The target is a protease inhibitor I42 family protein from Mucilaginibacter, possibly just one domain of it. Its site is a patch of strands and loops edged by a short helix, and the binder is a 116-residue nanobody. Structures and outcomes alike are computed, with effects on binding judged from predicted complexes rather than measured.

Target sequence: MKLIYKCTCIIACLAIMSCHKDKNTGDSAIKQLTSTDSGSTATVSMGQTISLTLGNPGDGGYQFNDPKYNSSVLTLVSHKENVGVHAGMIGDFGKDIWTFTAKGSGTTTLEVTAHRGNTEIISMFSNQIVVK

Starting nanobody: QVQLVESGGGLVQPRGSLRLSCAASGFGQNPVMNSWYRQAPGKEREMVSTIFNGFDLKNYSDSVKGRFTISRDNAKNTVYLHMNSLKPEDTAVYYCNAFLGDEDPWGQGTQVTVSS

Folding the sequences together gives this model.
């Protein structure tokens, strides 16, 4: 924060002018996850929103499967498909965005797979979500 | 201020090779995927190849499978398209694209011309 850094020495002598921000709202911030977070652990607070963004693999013939997670820990709020697709382009499938709410304390694996044809399944995302 | 700059295009003989580069700057986060598209005169812009970041998944159009290879150097924020066994049908302007959360920037394009 700009003010935090600039209130140090000189402004500290005028501490009355400091904007004191004791209350954080970081736990209400949306937890943003992408494919680069896969294989790690994300910790969130009860009621926090989690947004997962993955590139849509439809240009290789893949379709996403529904996410797998413990429904006692997370609630799926929405799934927006093919975000950012441009008209007049061949093979543009954009990205998909899933939104979850942290429903209950505990731990779940959040997993997204995709399929191509009847038998091919690939992993697109796998992360542990810890709700405290 | 996210920018993508393509380079490496040019004139090449049939069955020749070319390496295109797409250098990114101004990125606050890594893209979820990077793509190469191409557009020949009078045709729609079409996907050539996509690399999905965080996984080793790479997709190719049928017309380039086995001839083109996409790769990414994360340290340089640069995506490459290695093009081998080039054909006159590969003549096009090649564009790179990145998908970042709420932005999907494009480069200005680099011309590839394969002589007939």
């Amino acid at each position: 924060m700009k003010l935090i850094y600039k209130c140090t020495c000189i402004i500290a002598c005028l501490a009355i002018m400091s904007c004191h921000k004791d209350k954080n709202t970081g736990d209400s911030a949306i937890k943003q996850l992408t494919s680069t977070d896969s294989g790690s652990t994300a910790t969130v607070s009860m009621g926090q929103t989690i947004s997962l963004t993955l590139g849509n693999p439809g240009d290789g013939g893949y379709q996403f499967n529904d996410p797998k997670y413990n429904s006692s820990v997370l609630t799926l709020v929405s799934h927006k498909e093919n975000v950012g697709v441009h008209a007049g382009m061949i093979g543009d499938f954009g990205k998909d965005i899933w939104t979850f709410t942290a429903k209950g304390s505990g731990t779940t694996t959040l997993e997204v797979t995709a399929h191509r044809g009847n038998t091919e399944i690939i992993s697109m995302f796998s992360n542990q979500i810890v709700v405290k | 201020q996210v920018q993508l700059v393509e380079s490496g295009g040019g004139l090449v003989q049939p069955r020749g090779s070319l390496r295109l580069s797409c250098a990114a700057s101004g990125f606050g986060q890594n893209p979820v995927m990077n793509s190469w598209y191409r557009q020949a005169p009078g045709k729609e812009r079409e996907m050539v190849s996509t690399i999905f970041n965080g996984f080793d998944l790479k997709n190719y159009s049928d017309s380039v499978k086995g001839r083109f290879t996409i790769s990414r150097d994360n340290a340089k924020n640069t995506v490459y398209l290695h093009m081998n066994s080039l054909k006159p049908e590969d003549t096009a302007v090649y564009y790179c694209n990145a998908f970042l959360g709420d932005e999907d920037p494009w480069g200005q394009g680099t011309q590839v011309t394969v002589s007939s």

Numbering is sequential along each chain, not by an antibody scheme. At the start, the binder's CDR1 lies by target Thr34 and Gly55, CDR2 spans target Ser35, Pro57, Asp59 and Met124, and CDR3 meets target Lys95. The framework holds the target loop from Met89 to Asp92. Each candidate is built on the baseline, the best design so far, and its mutations are kept only if it becomes the new baseline.

Phe52 to Gly, in CDR2, is predicted to be strongly unfavorable for binding. The ring rests on target Gly55, Asn56 and Pro57, and without it the model finds no reliable placement for the nanobody. Glycine presumably leaves that surface uncovered.

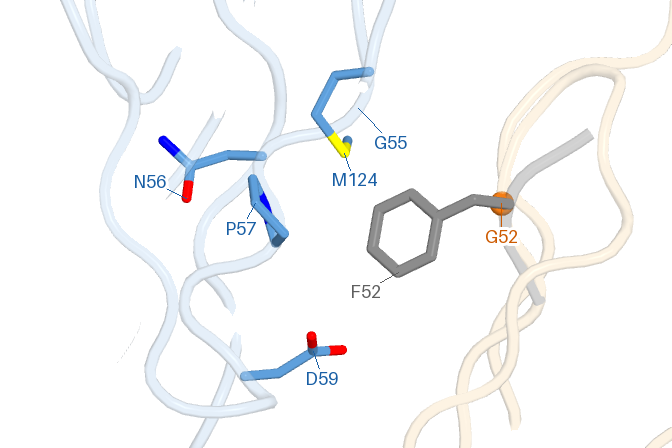
Phe52 to Gly overlaid on the baseline pose near target Gly55, Asn56 and Pro57, with the old side chain gray, the new residue orange and target residues blue. Throughout, dashed lines are the polar contacts of just the one model drawn; a bond that most other predictions lack is treated as absent in the text.

Think of Val32 to His, in CDR1, as a large predicted downgrade. Valine sits against target Thr34, whereas the histidine candidate has no trustworthy binding geometry. The polar imidazole may suit this spot poorly, but there are no new contacts to confirm that.

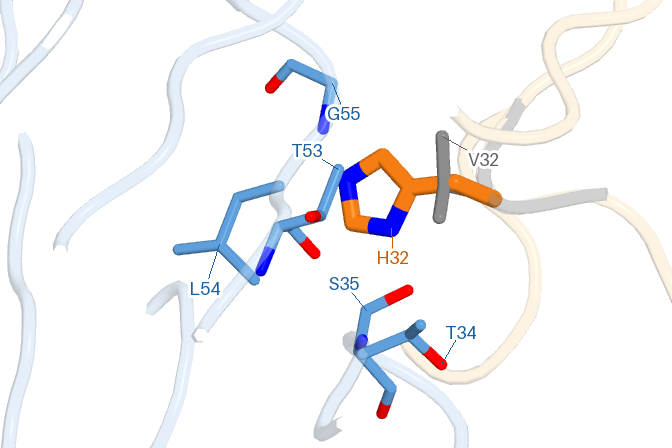
Val32 to His overlaid on the baseline pose near target Thr34, Thr53 and Gly55.

The candidate combining Thr50 to Lys in CDR2 with Phe99 to Tyr and Gly101 to Leu in CDR3 is predicted to bind better, and becomes the baseline. Lys50 replaces a hydrogen bond to target Asp59 with a salt bridge and also bonds to the backbone of target Gly91. Tyr99 stays on target Gly94 and Lys95 while adding a hydrogen bond to target Asp92. Leu101 covers target Gln32, Thr34 and Thr53, and the backbone hydrogen bond to target Lys95 passes from binder position 101 to Leu100. Charge pairing, the hydroxyl and the extra packing could each help, so none gets individual credit.

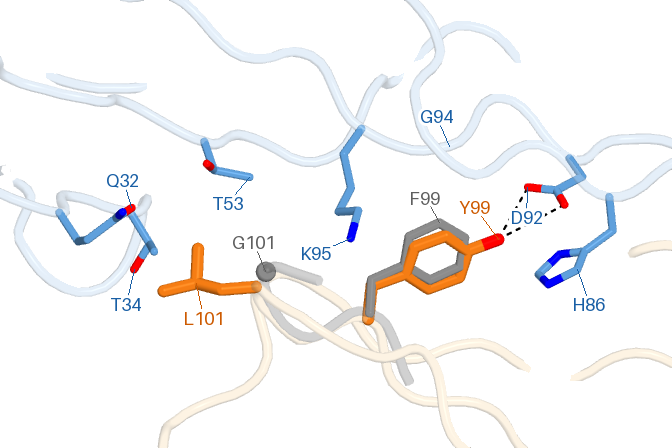
Phe99 to Tyr and Gly101 to Leu with target Gln32, Thr34, Thr53, Asp92 and Lys95.

With Val32 to Arg, the complex is predicted to form far less readily. Valine now touches target Thr34 and Leu54, but arginine yields no dependable pose. A long, charged side chain may be hard to accommodate beside these uncharged residues.

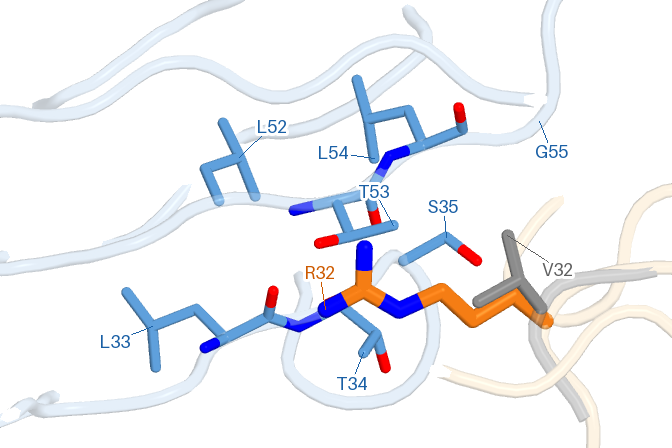
Val32 to Arg overlaid on the baseline pose near target Thr34 and Leu54.

Relative to the baseline, Leu57 to Phe in CDR2 is predicted to bind worse. Leucine nestles among target Tyr62, Ile122 and Met124. Phenylalanine keeps the first two and reaches target Pro57, but gives up Met124, while binder Asn59 loses its packing on target Gly60. Both side chains are hydrophobic, so shape is the likely difference.

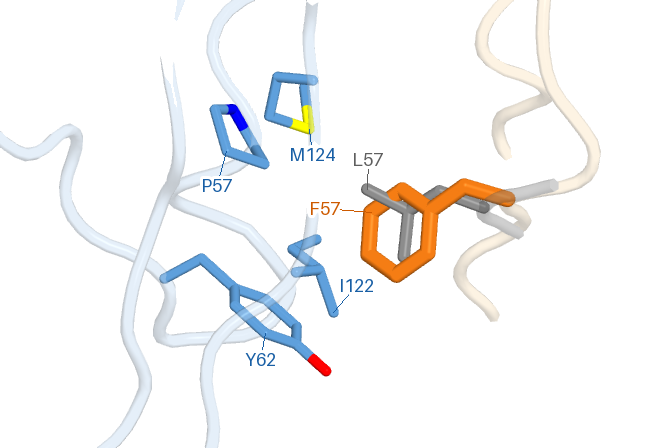
Leu57 to Phe with target Pro57, Tyr62, Ile122 and Met124.

For Pro31 to Ile, Gly54 to Leu and Tyr99 to Lys together, the prediction is much weaker binding. Binder Pro31 and Gly54 only graze the target helix, at Thr36 and at Ser35 and Thr36 respectively, while Tyr99 engages target Asp92, Gly94 and Lys95. No convincing complex emerges. Crowding at the helix or a new positive charge beside target Lys95 could be responsible, but the effects cannot be separated.

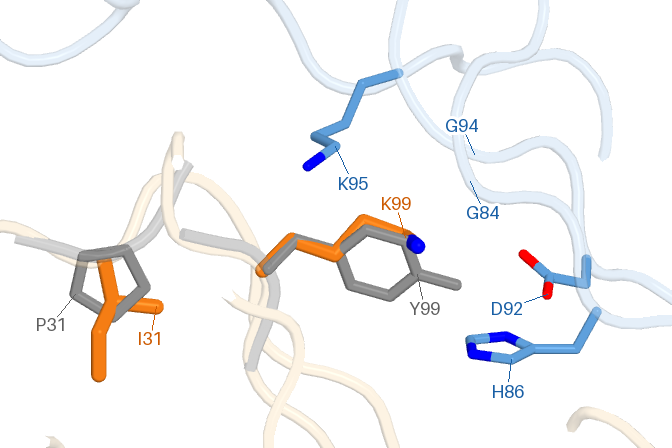
Tyr99 to Lys and Pro31 to Ile overlaid on the baseline pose, with target Asp92, Gly94 and Lys95.

Phe55 to Glu, in CDR2, is strongly unfavorable for predicted binding. Phenylalanine lies against target Ser35 and Met124. Glutamate still reaches Met124 and trades the Ser35 contact for a hydrogen bond to target Ser38. That bond apparently does not repay the cost of putting a charge against methionine.

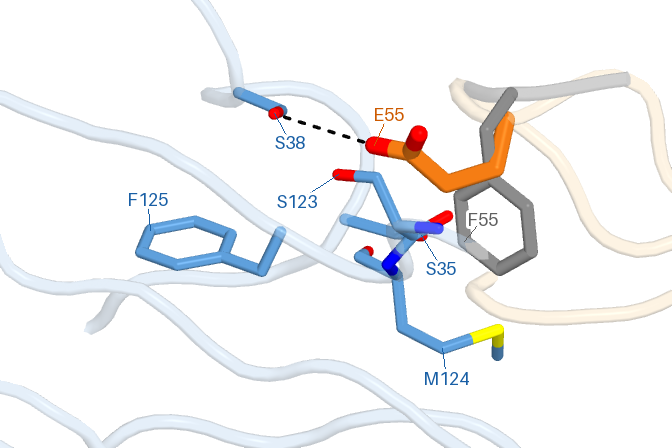
Phe55 to Glu with target Ser35, Ser38 and Met124.

Think of Asp104 to Ser, in CDR3, as neutral for predicted binding; it is not kept. The salt bridge to target Lys95 disappears, and serine just brushes target His86. Meanwhile binder Tyr99 gains packing and a hydrogen bond at target Gly84, and the backbone of binder Leu101 bonds to target Lys95. Either these compensate or the salt bridge contributes little.

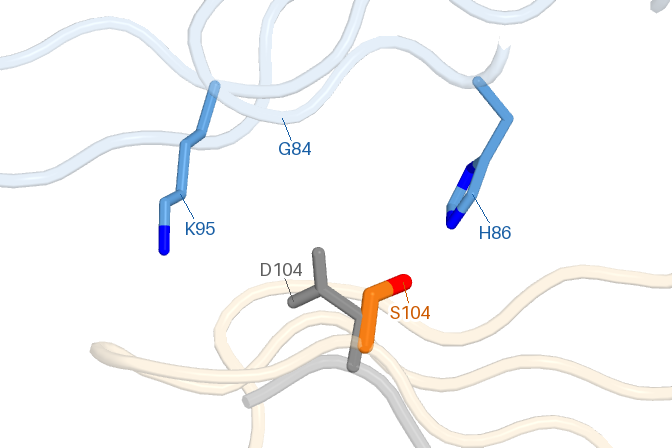
Asp104 to Ser with target Gly84, His86 and Lys95.

The Val32 to Tyr candidate is expected to bind much better, and becomes the baseline. Where valine touches only target Thr34 and Leu54, tyrosine also covers target Thr53, Gly55 and Lys95, and its backbone hydrogen bonds to target Ser35. The gain comes even though binder Tyr99 loses its contacts with target Asp92, Gly94 and Lys95. Given the histidine and arginine results, size alone is not the explanation; a broad, neutral ring seems to fit this surface.

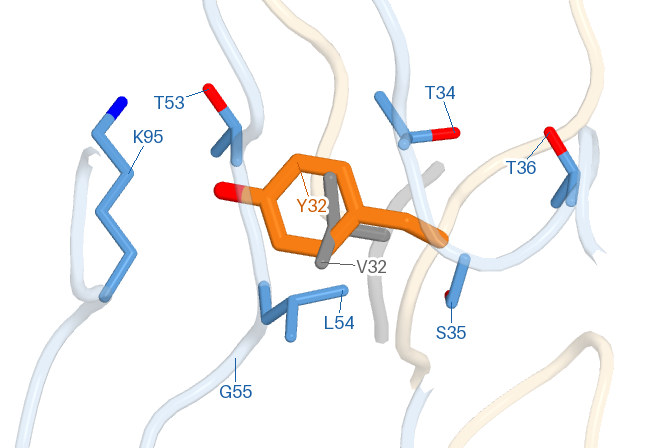
Val32 to Tyr with target Thr34, Ser35, Thr53, Leu54, Gly55 and Lys95.

With Asn30 to Arg, Tyr32 to Phe and Phe55 to Arg combined, the complex is expected to form far less readily. Binder Asn30 has only a glancing contact with target Thr36, but Tyr32 and Phe55 are well engaged, and the candidate gives no credible pose. A charge beside target Met124 is one suspect, as with glutamate. This combination cannot show whether the tyrosine hydroxyl matters.

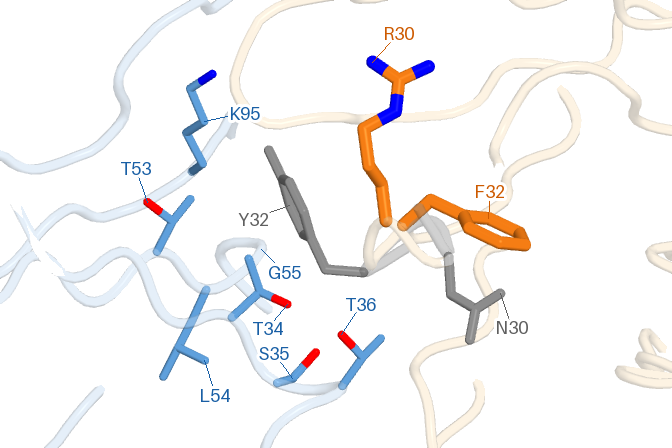
Tyr32 to Phe and Asn30 to Arg overlaid on the baseline pose near target Thr34, Thr36, Gly55 and Lys95.

Relative to the baseline, Phe52 to Leu is predicted to bind far worse. Leucine retains target Gly55 but loses Asn56 and Pro57, and binder Tyr37 and Lys50 both lose hydrogen bonds to the backbone of target Gly91. Taken with the glycine result, this suggests that the position needs the breadth of a ring, which may also steady neighboring contacts.

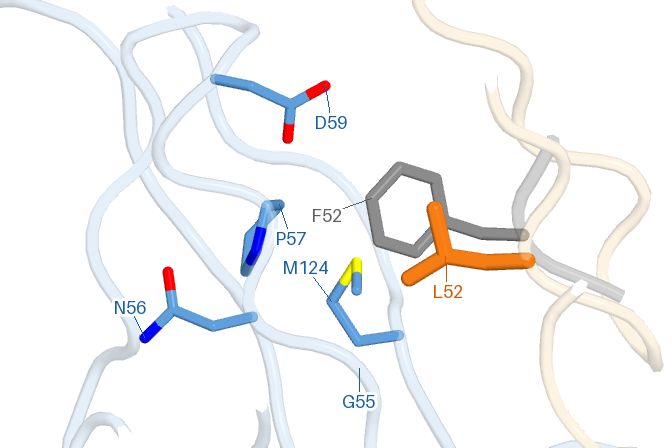
Phe52 to Leu with target Gly55, Asn56 and Pro57.

For Gly54 to Ser, in CDR2, the prediction is weakened binding. Glycine skims target Ser35, Thr36 and Ser38, and serine adds a hydrogen bond to the Ser35 backbone. However, binder Tyr32 loses target Lys95, and binder Lys50 loses its salt bridge to target Asp59. Even a small side chain may shift how the loop sits against the helix.

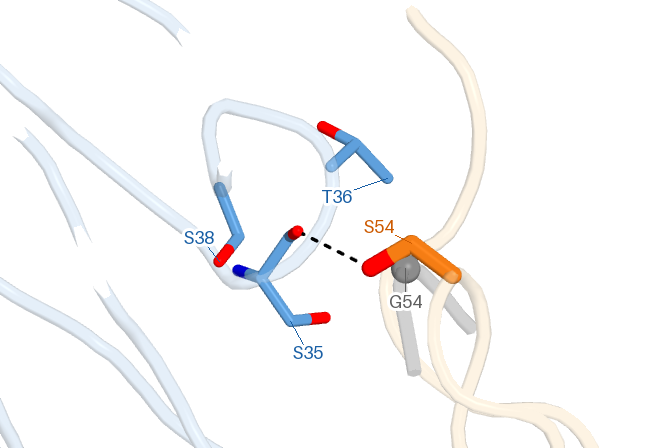
Gly54 to Ser with target Ser35, Thr36 and Ser38.

Phe55 to Ile is predicted to favor binding, and this candidate becomes the baseline. Isoleucine keeps target Met124 and lets go of Ser35. Binder Tyr32 also loses target Leu54, and the salt bridge from binder Lys50 to target Asp59 drops out, so the contacts do not explain the gain. Compared with glutamate, the result suggests that nonpolar character matters here and a ring is optional.

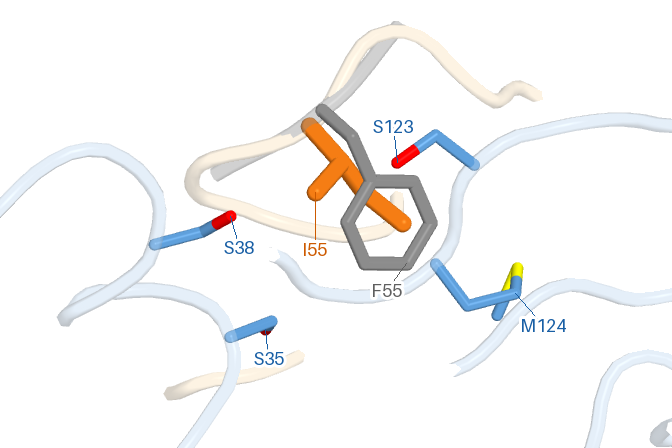
Phe55 to Ile with target Ser35, Ser38 and Met124.

Think of Leu100 to Phe, in CDR3, as neutral in the model; the baseline stands. Either side chain only grazes target Lys95, although binder Tyr32 loses its contact with target Gly55. The larger ring seems to find little to cover.

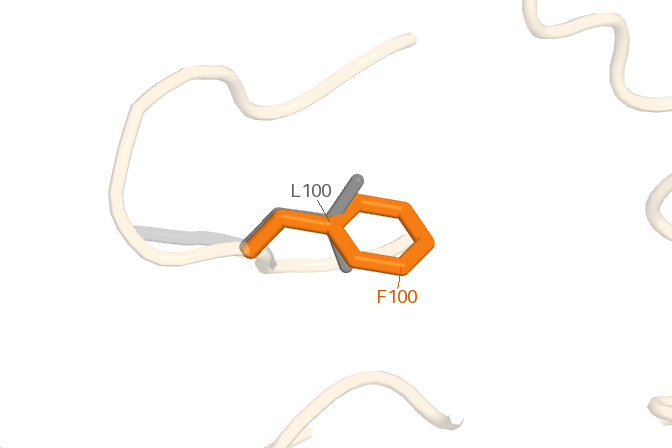
Leu100 to Phe, with no target residue close enough to draw.

The Asn30 to His candidate is expected to bind about equally and is not carried forward. Asparagine, in CDR1, makes slight contact with target Thr36, and histidine has no consistent partner. The position appears peripheral.

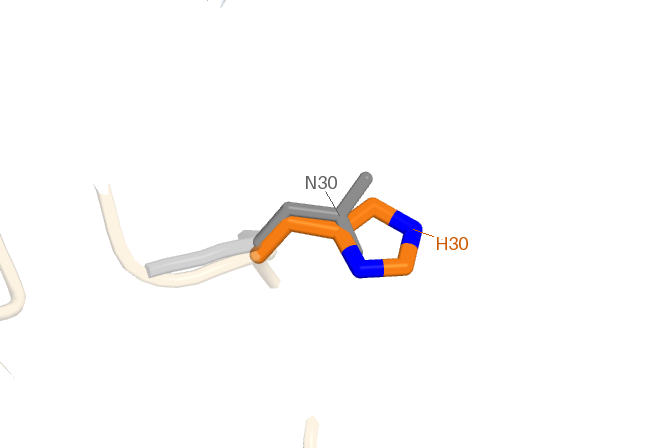
Asn30 to His, with no target residue near enough to show.

With Gly54 to Asn, the complex is predicted to form far less readily. Glycine lies just off target Ser35, Thr36 and Ser38, and asparagine leaves the model without a reliable pose. As with serine, and possibly the earlier leucine, the loop may lack room for a side chain or need a backbone shape that glycine adopts most easily.

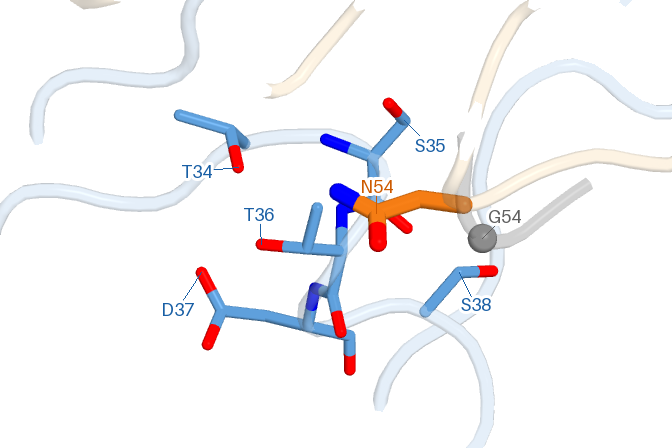
Gly54 to Asn overlaid on the baseline pose near target Ser35, Thr36 and Ser38.

The best design overall carries Val32 to Tyr, Thr50 to Lys, Phe55 to Ile, Phe99 to Tyr and Gly101 to Leu. It is predicted to bind far better than the start, with a confidently modelled interface.

Final nanobody: QVQLVESGGGLVQPRGSLRLSCAASGFGQNPYMNSWYRQAPGKEREMVSKIFNGIDLKNYSDSVKGRFTISRDNAKNTVYLHMNSLKPEDTAVYYCNAYLLDEDPWGQGTQVTVSS

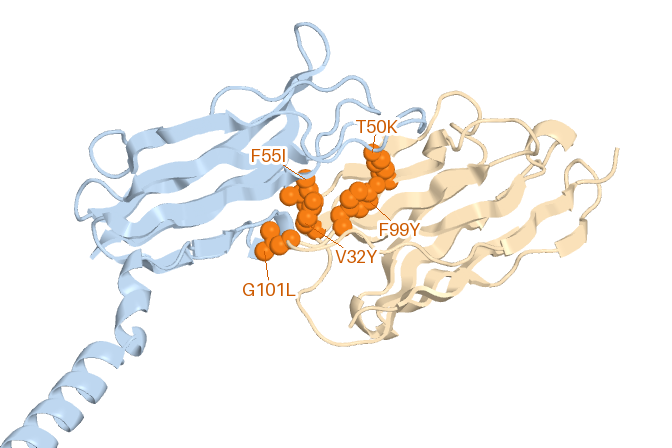
The whole final complex, with the target pale blue, the binder pale orange and the side chains that differ from the start as orange spheres.

Against this target, the predictions favor well-fitted, uncharged packing in CDR1 and CDR2. The binder does best with tyrosine at 32 over target Thr34, Thr53 and Gly55, and phenylalanine at 52 over target Gly55 to Pro57. Aliphatic Ile55 and Leu57 suit the patch around target Met124, and Gly54 is preferred beside the helix.

Binder Lys50, by target Asp59 and Gly91, and Leu101, on target Gln32, Thr34 and Thr53, have support only as a group with Tyr99, which ends with no steady contact. Binder framework residues 44 to 47 hold the loop around target Ile90, and Tyr37 and Trp106 meet target Met89, though none of these is tested by mutation. Binder positions 30, 100 and 104 each tolerate the one single substitution tried.

The predictions argue against histidine or arginine at binder position 32, shrinking the ring at 52, adding a side chain at 54, a charge at 55 and phenylalanine at 57. An extra hydrogen bond does not by itself make a better design here, and a lost salt bridge need not make a worse one.